A histidine, flanked by a proline and a glycine, sat in one of the loops at the site of interest on our target, a phospholipase from unclassified Rhodospirillaceae. The binder was a nanobody. Every structure and binding effect described here was predicted, and none was measured.

The target sequence: MLSGPQIPPQSGNAKQLVVFIHGYGADGNDLIGLAPYFAALLPDALFISPHGWERCEMGMGRQWFSLGGWQPGLDWPAKAWDEILSCGKMLNGWLDATLAENNIAPENLALIGFSQGTMMSLHVGLRRVVPPAAILGYSGALMGQSVLSEEIISRPPVLLVHGEQDPIVSFSEMASAEKKLKELNVPVQTYARPGLPHGIDDEGIARGAQFLAAAFGAT

The starting nanobody: EVQLVESGGGVVQPGGSLRLSCAASGSTSGIAIMAWYRQAPGKQRELVALIYNGRLLRSADSVKGRFTISRVNAKDTVYLQMNSLRPEDTALYYCYMEGLRVLNPRDYWGQGTLVTVSS

Co-folded model of the target and the binder:
């Protein structure tokens, strides 16, 4: 079972679960510090930021799947996909257990991802039997587009936020994901951030908080 | 403030080699991402190679097996060893560095060093 820091609901009564999925080489401590910005609009939300299930291959922090492994004969895209599938099954099971443990209905889930965590949030969230209330993806990509029409189970609202100057995950990944999600009738919004490299700015946080509040019906 | 200074560019014949270096002045222990990008005349800037804490995470297919990015014992210096150079490798090569800070990140770009491959 995954572990990681959490922030209890401000109200003391957990009605929603908001899960942060961190990026490569980080851990659950990386994004949990963003919870107060969301909590201002979501007083009944329990925030949890699990640590990635694998030790980062570079020895610092955690990961969800391998990004490294430049080796002769290694098909990096194919290898990444297999690991995404394995991680997705584990993460989905952990989400189910966590929702049940906290007596939160599965439709009252939101996923917030960054970078590799967005890739996992989209992968898992679109394959949940009971759709989450929302997927908020920062600086990521939609993996497995060629098989998504066959694998998609749910169509939660999605907000994608991406820096125009991101040199790590190309800004074009947001438009690519948007196009595919629209083709599959997933409600998707995008928010481009001028001048922003690989990361999240204040405007991206504010827009994300408003998006989650609307998705949960908070006023 | 961190400033990046590239060196090692020049003119070389096809099949030749060059080694680019990039040193950060005002070094910070927070820089974990180091990369080289290039921009050929009239083209968009493209990633050449990127490392995280000394490990290769990505490289362009066009340079695979010919170029090696590395950081040797110095946290604030990155190298690009370029072998078997081709005319299409002619470009302005930029050093890039970024810390693993999610909220309001800072990135750093060098001014570039010119590599010309011609007979």
């Amino acid at each position: 079972m995954l572990s990681g820091p959490q922030i209890p609901p401000q109200s003391g009564n957990a009605k929603q679960l908001v899960v942060f999925i961190h990026g490569y080489g980080a851990d659950g401590n990386d994004l949990i510090g963003l919870a107060p910005y969301f909590a201002a609009l979501l007083p009944d939300a329990l925030f949890i930021s699990p640590h990635g299930w694998e030790r980062c291959e570079m020895g610092m922090g955690r990961q969800w799947f391998s990004l490294g492994g430049w080796q002769p004969g290694l098909d990096w895209p194919a290898k990444a996909w297999d690991e995404i599938l394995s991680c997705g099954k584990m993460l989905n099971g952990w989400l189910d257990a966590t929702l049940a443990e906290n007596n939160i209905a599965p439709e009252n889930l939101a996923l917030i991802g960054f970078s590799q965590g967005t890739m996992m949030s989209l992968h898992v969230g679109l394959r949940r039997v009971v759709p989450p209330a929302a997927i908020l993806g920062y600086s990521g990509a939609l993996m497995g587009q060629s098989v998504l029409s066959e694998e998609i189970i749910s169509r939660p609202p999605v907000l994608l936020v991406h820096g125009e100057q991101d040199p790590i995950v190309s800004f074009s990944e947001m438009a690519s994901a948007e196009k595919k999600l629209k083709e599959l009738n997933v409600p998707v919004q995008t928010y481009a951030r001028p001048g922003l490299p690989h990361g999240i700015d204040d405007e991206g946080i504010a827009r994300g908080a408003q998006f989650l509040a609307a998705a949960f019906g908070a006023t | 403030e961190v400033q990046l200074v590239e060196s090692g560019g020049g003119v070389v014949q096809p099949g030749g080699s060059l080694r680019l270096s990039c040193a950060a002045s005002g070094s910070t222990s927070g820089i974990a991402i180091m990369a080289w990008y290039r921009q050929a005349p009239g083209k968009q800037r493209e990633l050449v190679a990127l490392i995280y804490n000394g490990r290769l995470l990505r490289s362009a297919d066009s340079v695979k097996g010919r170029f090696t990015i590395s950081r040797v014992n110095a946290k604030d210096t990155v190298y690009l060893q370029m072998n078997s150079l081709r005319p299409e490798d002619t470009a302005l090569y930029y050093c890039y560095m970024e810390g693993l800070r999610v909220l309001n990140p800072r990135d750093y770009w060098g001014q570039g060093t010119l590599v010309t491959v011609s007979s």

Numbering ran sequentially along each chain, not by an antibody scheme, making that histidine His198. The nanobody's CDR3 lay along the target's Leu196 to Asp202, while CDR1 and CDR2 met the target's Ile168, and CDR2 also reached Tyr24, Met58 and Leu67. A script chose the substitutions, and each mutant was built on and compared with the working design, the best so far.

## Position 107

The first mutant put asparagine in place of Asp107, a CDR3 residue resting against the target's Pro197. It performed on a par with the starting design in silico and was not kept. Asparagine made the same contact, suggesting that the negative charge contributed little here.

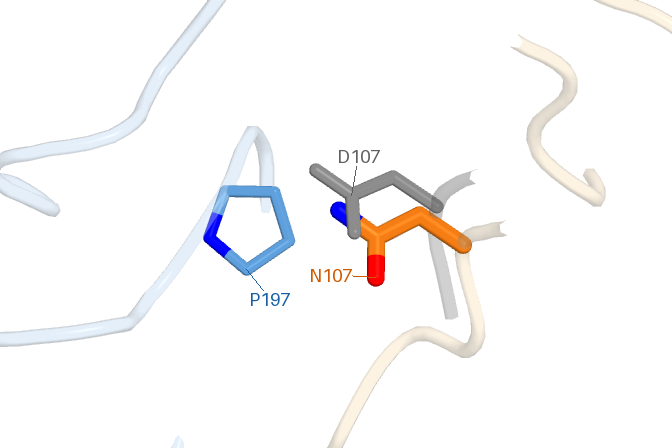
Asparagine (orange) in place of Asp107 (gray), with the target's Pro197 (blue). In every panel, a dashed line is a polar contact in that particular model; some don't hold up in repeat predictions, and the text doesn't count them.

## Position 105

Next came aspartate in place of Pro105, whose ring in CDR3 nestled against the target's Leu196, Pro197 and Gly199. This mutant underperformed badly in silico. No reliable pose emerged, but a charged side chain was probably a poor substitute for a rigid ring on that largely nonpolar surface.

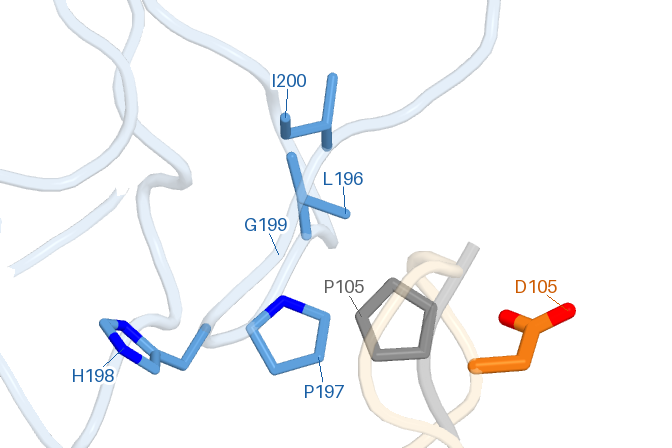
Aspartate in place of Pro105, overlaid on the earlier pose, with target residues Leu196 to Ile200.

## Position 55

In CDR2, asparagine went in place of Arg55, which touched the target's Met58 and formed a salt bridge with its Glu57. The computed result was about even, so the working design stood. Asparagine retained the Met58 contact and hydrogen-bonded to the target's Tyr24 and Glu57, perhaps compensating for the lost bridge.

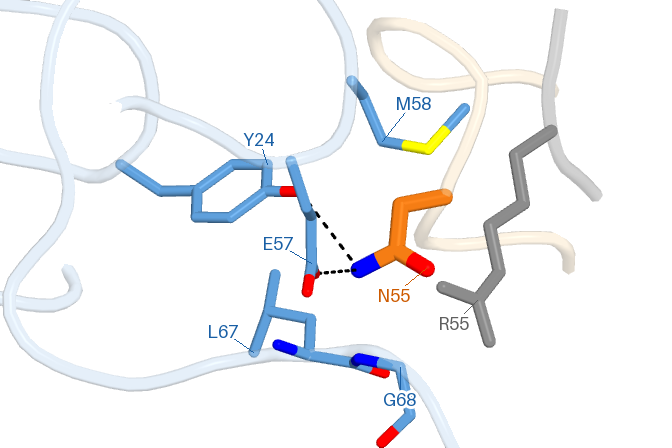
Asparagine in place of Arg55, the old binder overlaid on the new pose, with target Tyr24, Glu57 and Met58.

## Position 55 again

Leucine in place of Arg55 offered a nonpolar alternative beside the target's Glu57 and Met58. It roughly matched the working design in silico and was not adopted. Leucine leaned on the target's Leu67 instead, apparently trading a salt bridge for hydrophobic contact of similar value.

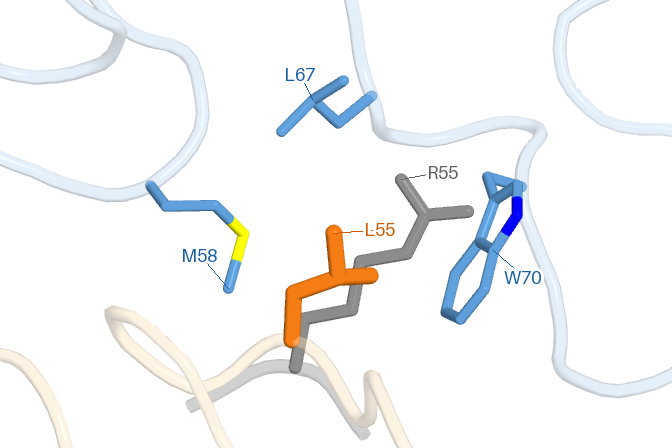
Leucine in place of Arg55, the old binder overlaid on the new pose, with target Met58, Leu67 and Trp70.

## Position 54

Next door in CDR2, leucine went in place of Gly54, which only grazed the target's Met58. In silico, the mutant underperformed. Leucine found no consistent partner, and the loop may have needed the backbone freedom that glycine allows.

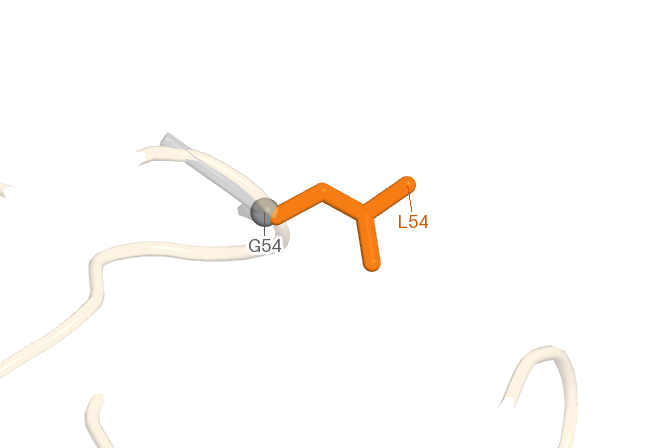
Leucine in place of Gly54, with no target residue near enough to draw.

## Position 104

Lysine in place of Asn104 changed a CDR3 residue that hydrogen-bonded to the target's Asp202 and, backbone to backbone, to its Ile200. The mutant underperformed by a wide margin in silico and could not be placed with confidence. Although lysine might seem a natural partner for aspartate, hydrogen-bond geometry possibly mattered more than opposite charge.

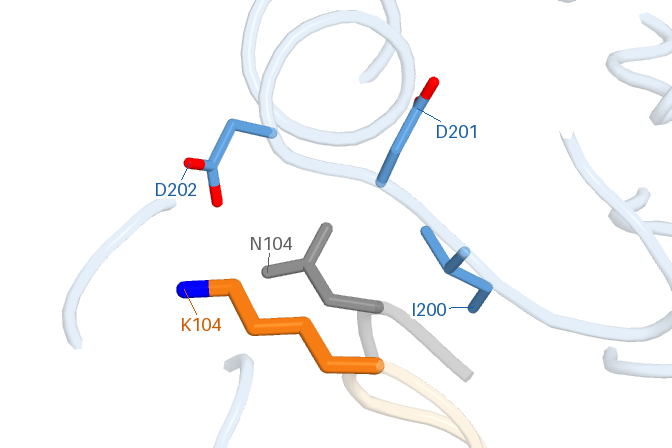
Lysine in place of Asn104, with the target's Ile200, Asp201 and Asp202.

## Positions 102 and 107

Two CDR3 substitutions came together: asparagine in place of Val102 and tyrosine in place of Asp107. Valine sat among the target's Leu31, Phe114 and Ile200, sharing a backbone hydrogen bond with the last, while aspartate touched Pro197. The pair underperformed in silico.

Asn102 kept the backbone bond and the Phe114 contact and bonded to the target's Asp30, but lost the packing against Leu31 and Ile200. Tyr107 added a bond to the target's Gly195 backbone. A polar amide in a hydrophobic pocket was a plausible cost, though neither substitution was tested alone.

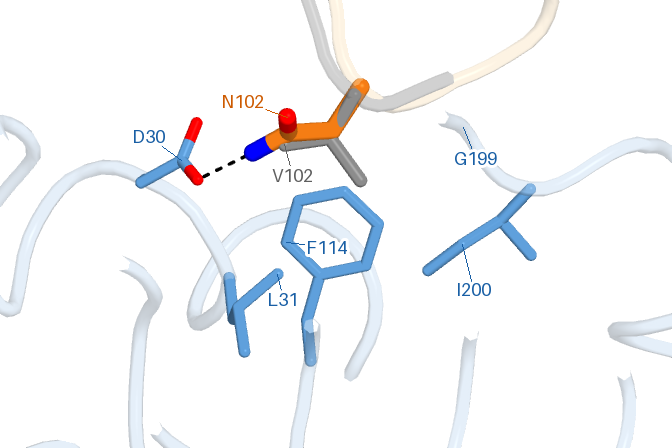
Asparagine in place of Val102, with the target's Asp30, Leu31, Phe114 and Ile200.

## Position 105 again

Leucine in place of Pro105 revisited CDR3's contact with the target's Leu196, Pro197 and Gly199. This mutant heavily underperformed in silico, and its pose was uncertain. With both a charged and a hydrophobic replacement faring poorly, proline's shape or backbone constraint seemed to be what counted.

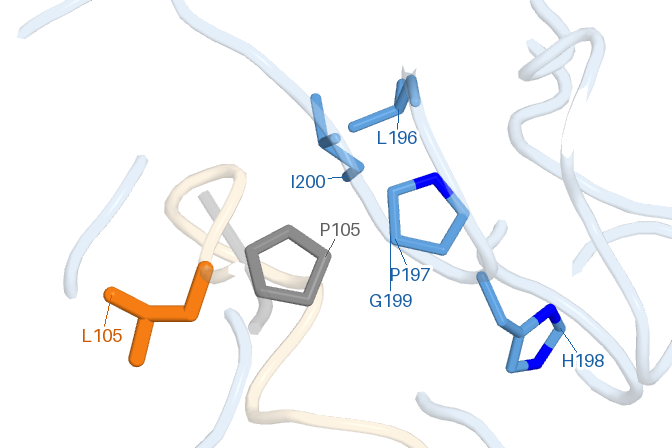
Leucine in place of Pro105, overlaid on the earlier pose, with target residues Leu196 to Ile200.

## Position 98

Glutamine went in place of Glu98, a CDR3 residue that just brushed the target's Pro167 and His198. The mutant outperformed the starting nanobody in silico and became the working design. Gln98 settled against the target's Pro197 and hydrogen-bonded to the His198 backbone. Unlike a carboxylate, an amide can donate a hydrogen bond, which likely suited this loop.

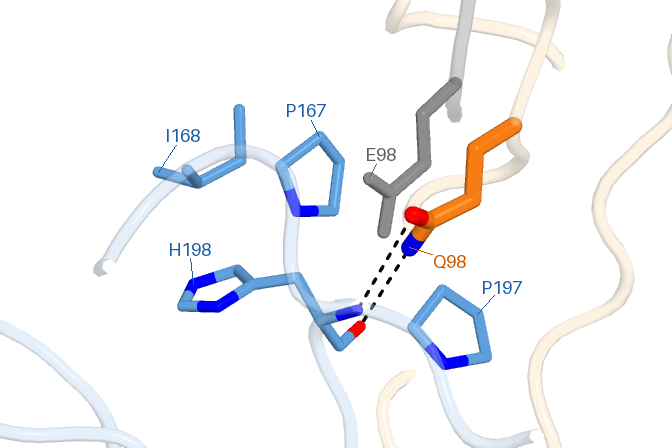
Glutamine in place of Glu98, with the target's Pro167, Ile168, Pro197 and His198.

## Positions 55 and 58

CDR2 then received tyrosine in place of Arg55 and tryptophan in place of Arg58. By now Arg55 touched only the target's Met58, while Arg58 hydrogen-bonded to the target backbone at Pro167 and Ile168. In silico, the combination underperformed. Tyrosine still met Met58, but tryptophan lay against the target's Gln71 and Pro72 without those bonds. Their loss may have hurt, although the two effects could not be separated.

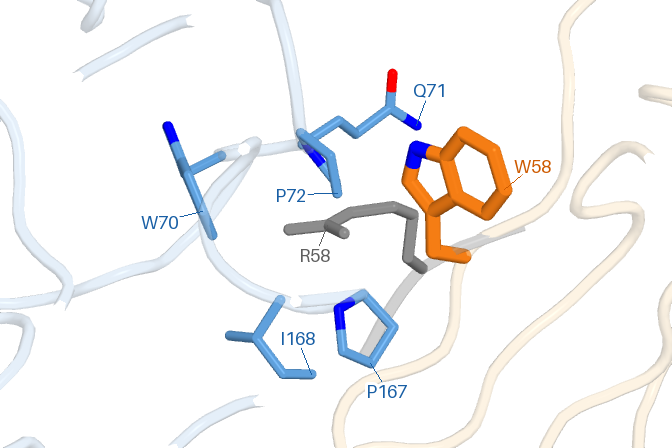
Tryptophan in place of Arg58, with the target's Gln71, Pro72, Pro167 and Ile168.

## Position 55 revisited

Leucine in place of Arg55 came up again, replacing the CDR2 side chain that rested on the target's Met58. It outperformed the working design by a large margin in silico and was carried forward.

Leu55 contacted the target's Tyr24, Met58, Leu67 and Gly68, a mostly hydrophobic patch. The binder's Asn53 also gained packing against Tyr24, and its Gln98 against the target's His198. The same substitution had been neutral alongside Glu98, so Gln98 perhaps shifted the pose until leucine fitted, with no salt bridge left to sacrifice.

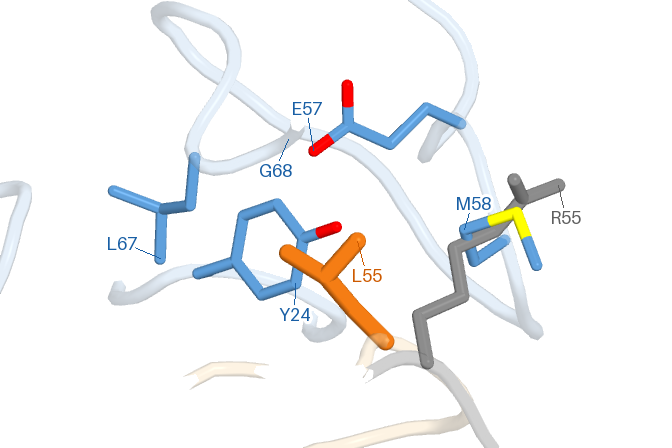
Leucine in place of Arg55, the old binder overlaid on the new pose, with target Tyr24, Met58, Leu67 and Gly68.

## Positions 53 and 104

This mutant carried methionine in place of Asn53 in CDR2 and tryptophan in place of Asn104 in CDR3. Asn53 touched the target's Tyr24 and bonded to its Met60 backbone, while Asn104 bonded to its Ile200 and Asp202. Together, the substitutions underperformed in silico.

Methionine touched only the target's Gly25. Tryptophan lay against Asp202 and kept the old bonds, except that to the Asp202 backbone. Lost polar contacts at either position could have been responsible.

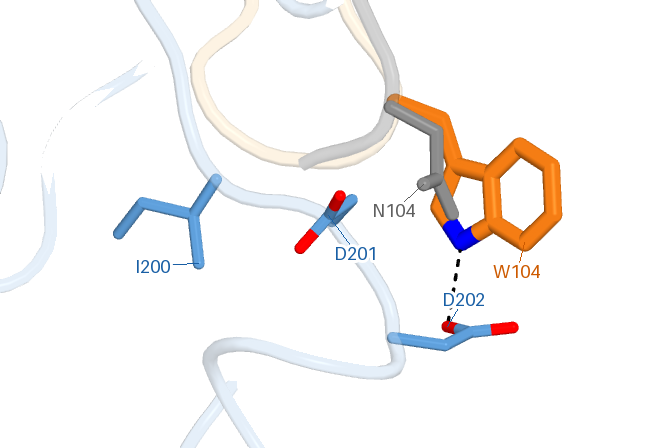
Tryptophan in place of Asn104, with the target's Ile200, Asp201 and Asp202.

## Position 98 again

Methionine went in place of Gln98, which in CDR3 lay against the target's Pro197 and His198 and bonded to the latter's backbone. The mutant underperformed in silico. Methionine still touched His198 but lacked the bond, and CDR2 lost contacts with the target's Tyr24 and Ile168. This suggested that the amide helped seat the wider interface.

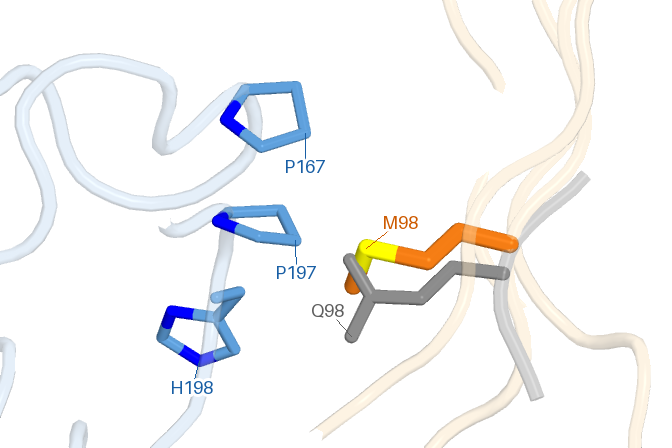
Methionine in place of Gln98, with the target's Pro167, Pro197 and His198.

## Position 57

Tyrosine in place of Leu57 altered a CDR2 residue that now rested on the target's Ile168. In silico, it underperformed severely. Tyrosine made no lasting contact, and the binder's Leu55 and Tyr96 parted from the target's Leu67 and Pro167, respectively. The larger ring probably did not fit where leucine had.

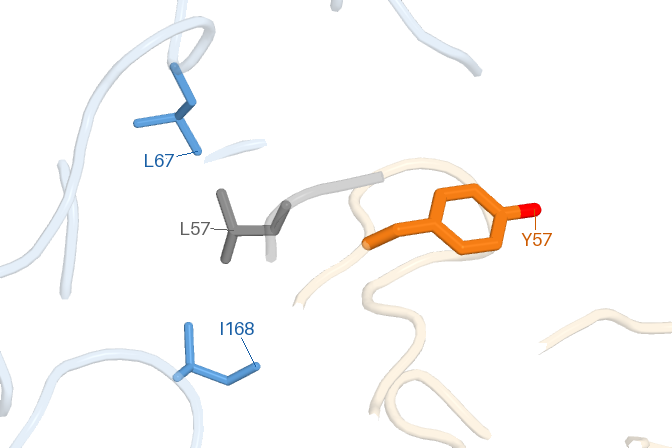
Tyrosine in place of Leu57, with the target's Leu67 and Ile168.

## Positions 100 and 107

CDR3 received lysine in place of Leu100, which had no consistent target partner, and glutamate in place of Asp107, now only skimming the target's Pro197. The mutant outperformed the working design in silico, and both substitutions were kept.

The longer Glu107 rested against Pro197, while Lys100 remained unengaged. The binder's Asn53 gained a bond to the target's Tyr24 backbone, and its Leu103 reached the target's Asp201. Meanwhile, its Tyr96 left the target's Pro167, and its Asn104 lost the bond to the Asp202 backbone. These mixed changes neither clearly explained the gain nor singled out either substitution.

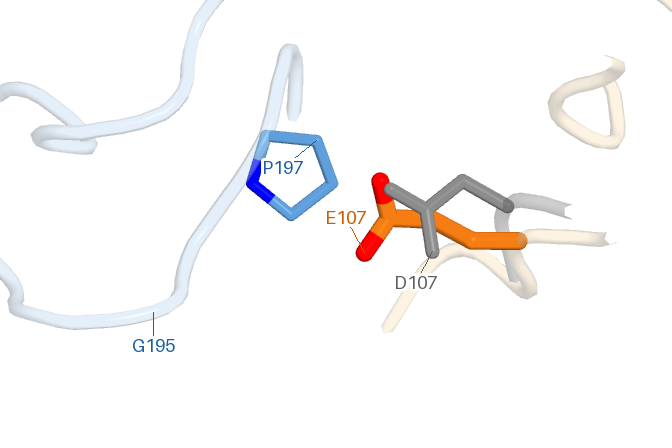
Glutamate in place of Asp107, with the target's Gly195 and Pro197.

## Position 53

Phenylalanine went in place of Asn53, the CDR2 residue bonded to the target's Tyr24 backbone. The mutant ran about level in silico, leaving the working design unchanged. The ring lay against the target's Tyr24 and Gly25, so packing may have offset the missing hydrogen bond.

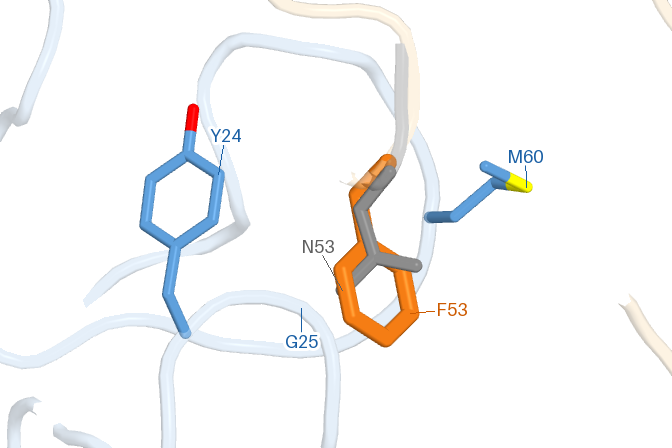
Phenylalanine in place of Asn53, with the target's Tyr24, Gly25 and Met60.

## What the predictions favored

The best design carried Leu55, Gln98, Lys100 and Glu107. It far outperformed the starting nanobody in silico, with a confidently predicted interface.

Its sequence: EVQLVESGGGVVQPGGSLRLSCAASGSTSGIAIMAWYRQAPGKQRELVALIYNGLLLRSADSVKGRFTISRVNAKDTVYLQMNSLRPEDTALYYCYMQGKRVLNPREYWGQGTLVTVSS

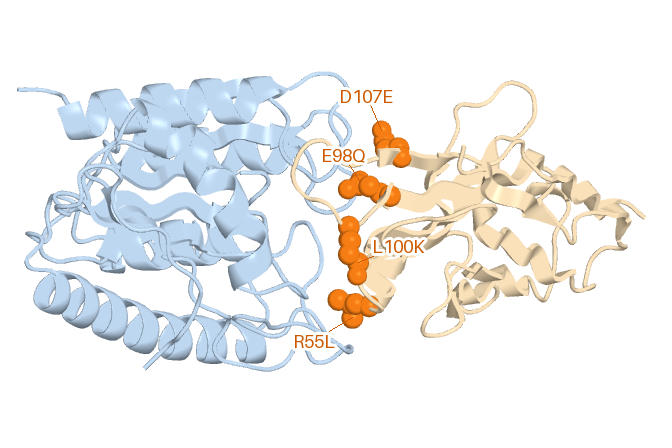
The final complex, with the target pale blue, the binder pale orange and the substituted side chains as orange spheres.

In CDR3, the predictions favored a close fit along the target's His198 loop: an amide at binder position 98, proline at 105, and backbone hydrogen bonds from Val102 and Asn104 to the target's Ile200. Asn104 also engaged the target's Asp202, while the nonpolar Val102 and Leu103 covered the target's Leu31, Leu34, Tyr37 and Phe114.

In CDR2, they favored leucine at 55 against the target's Tyr24, Met58 and Leu67, but only once Gln98 was present. The binder's Leu50, Tyr52 and Leu57, with Ile33 from CDR1, gathered around the target's Ile168, whose backbone bonded to the binder's Arg58. Binder positions 53 and 107 tolerated some variety.

The predictions argued against replacing the binder's Pro105, and against lysine at 104, tyrosine at 57, leucine at 54 and methionine at 98. Asparagine at 102 and tryptophan at 58 or 104 were also suspect, though each appeared only in a double mutant.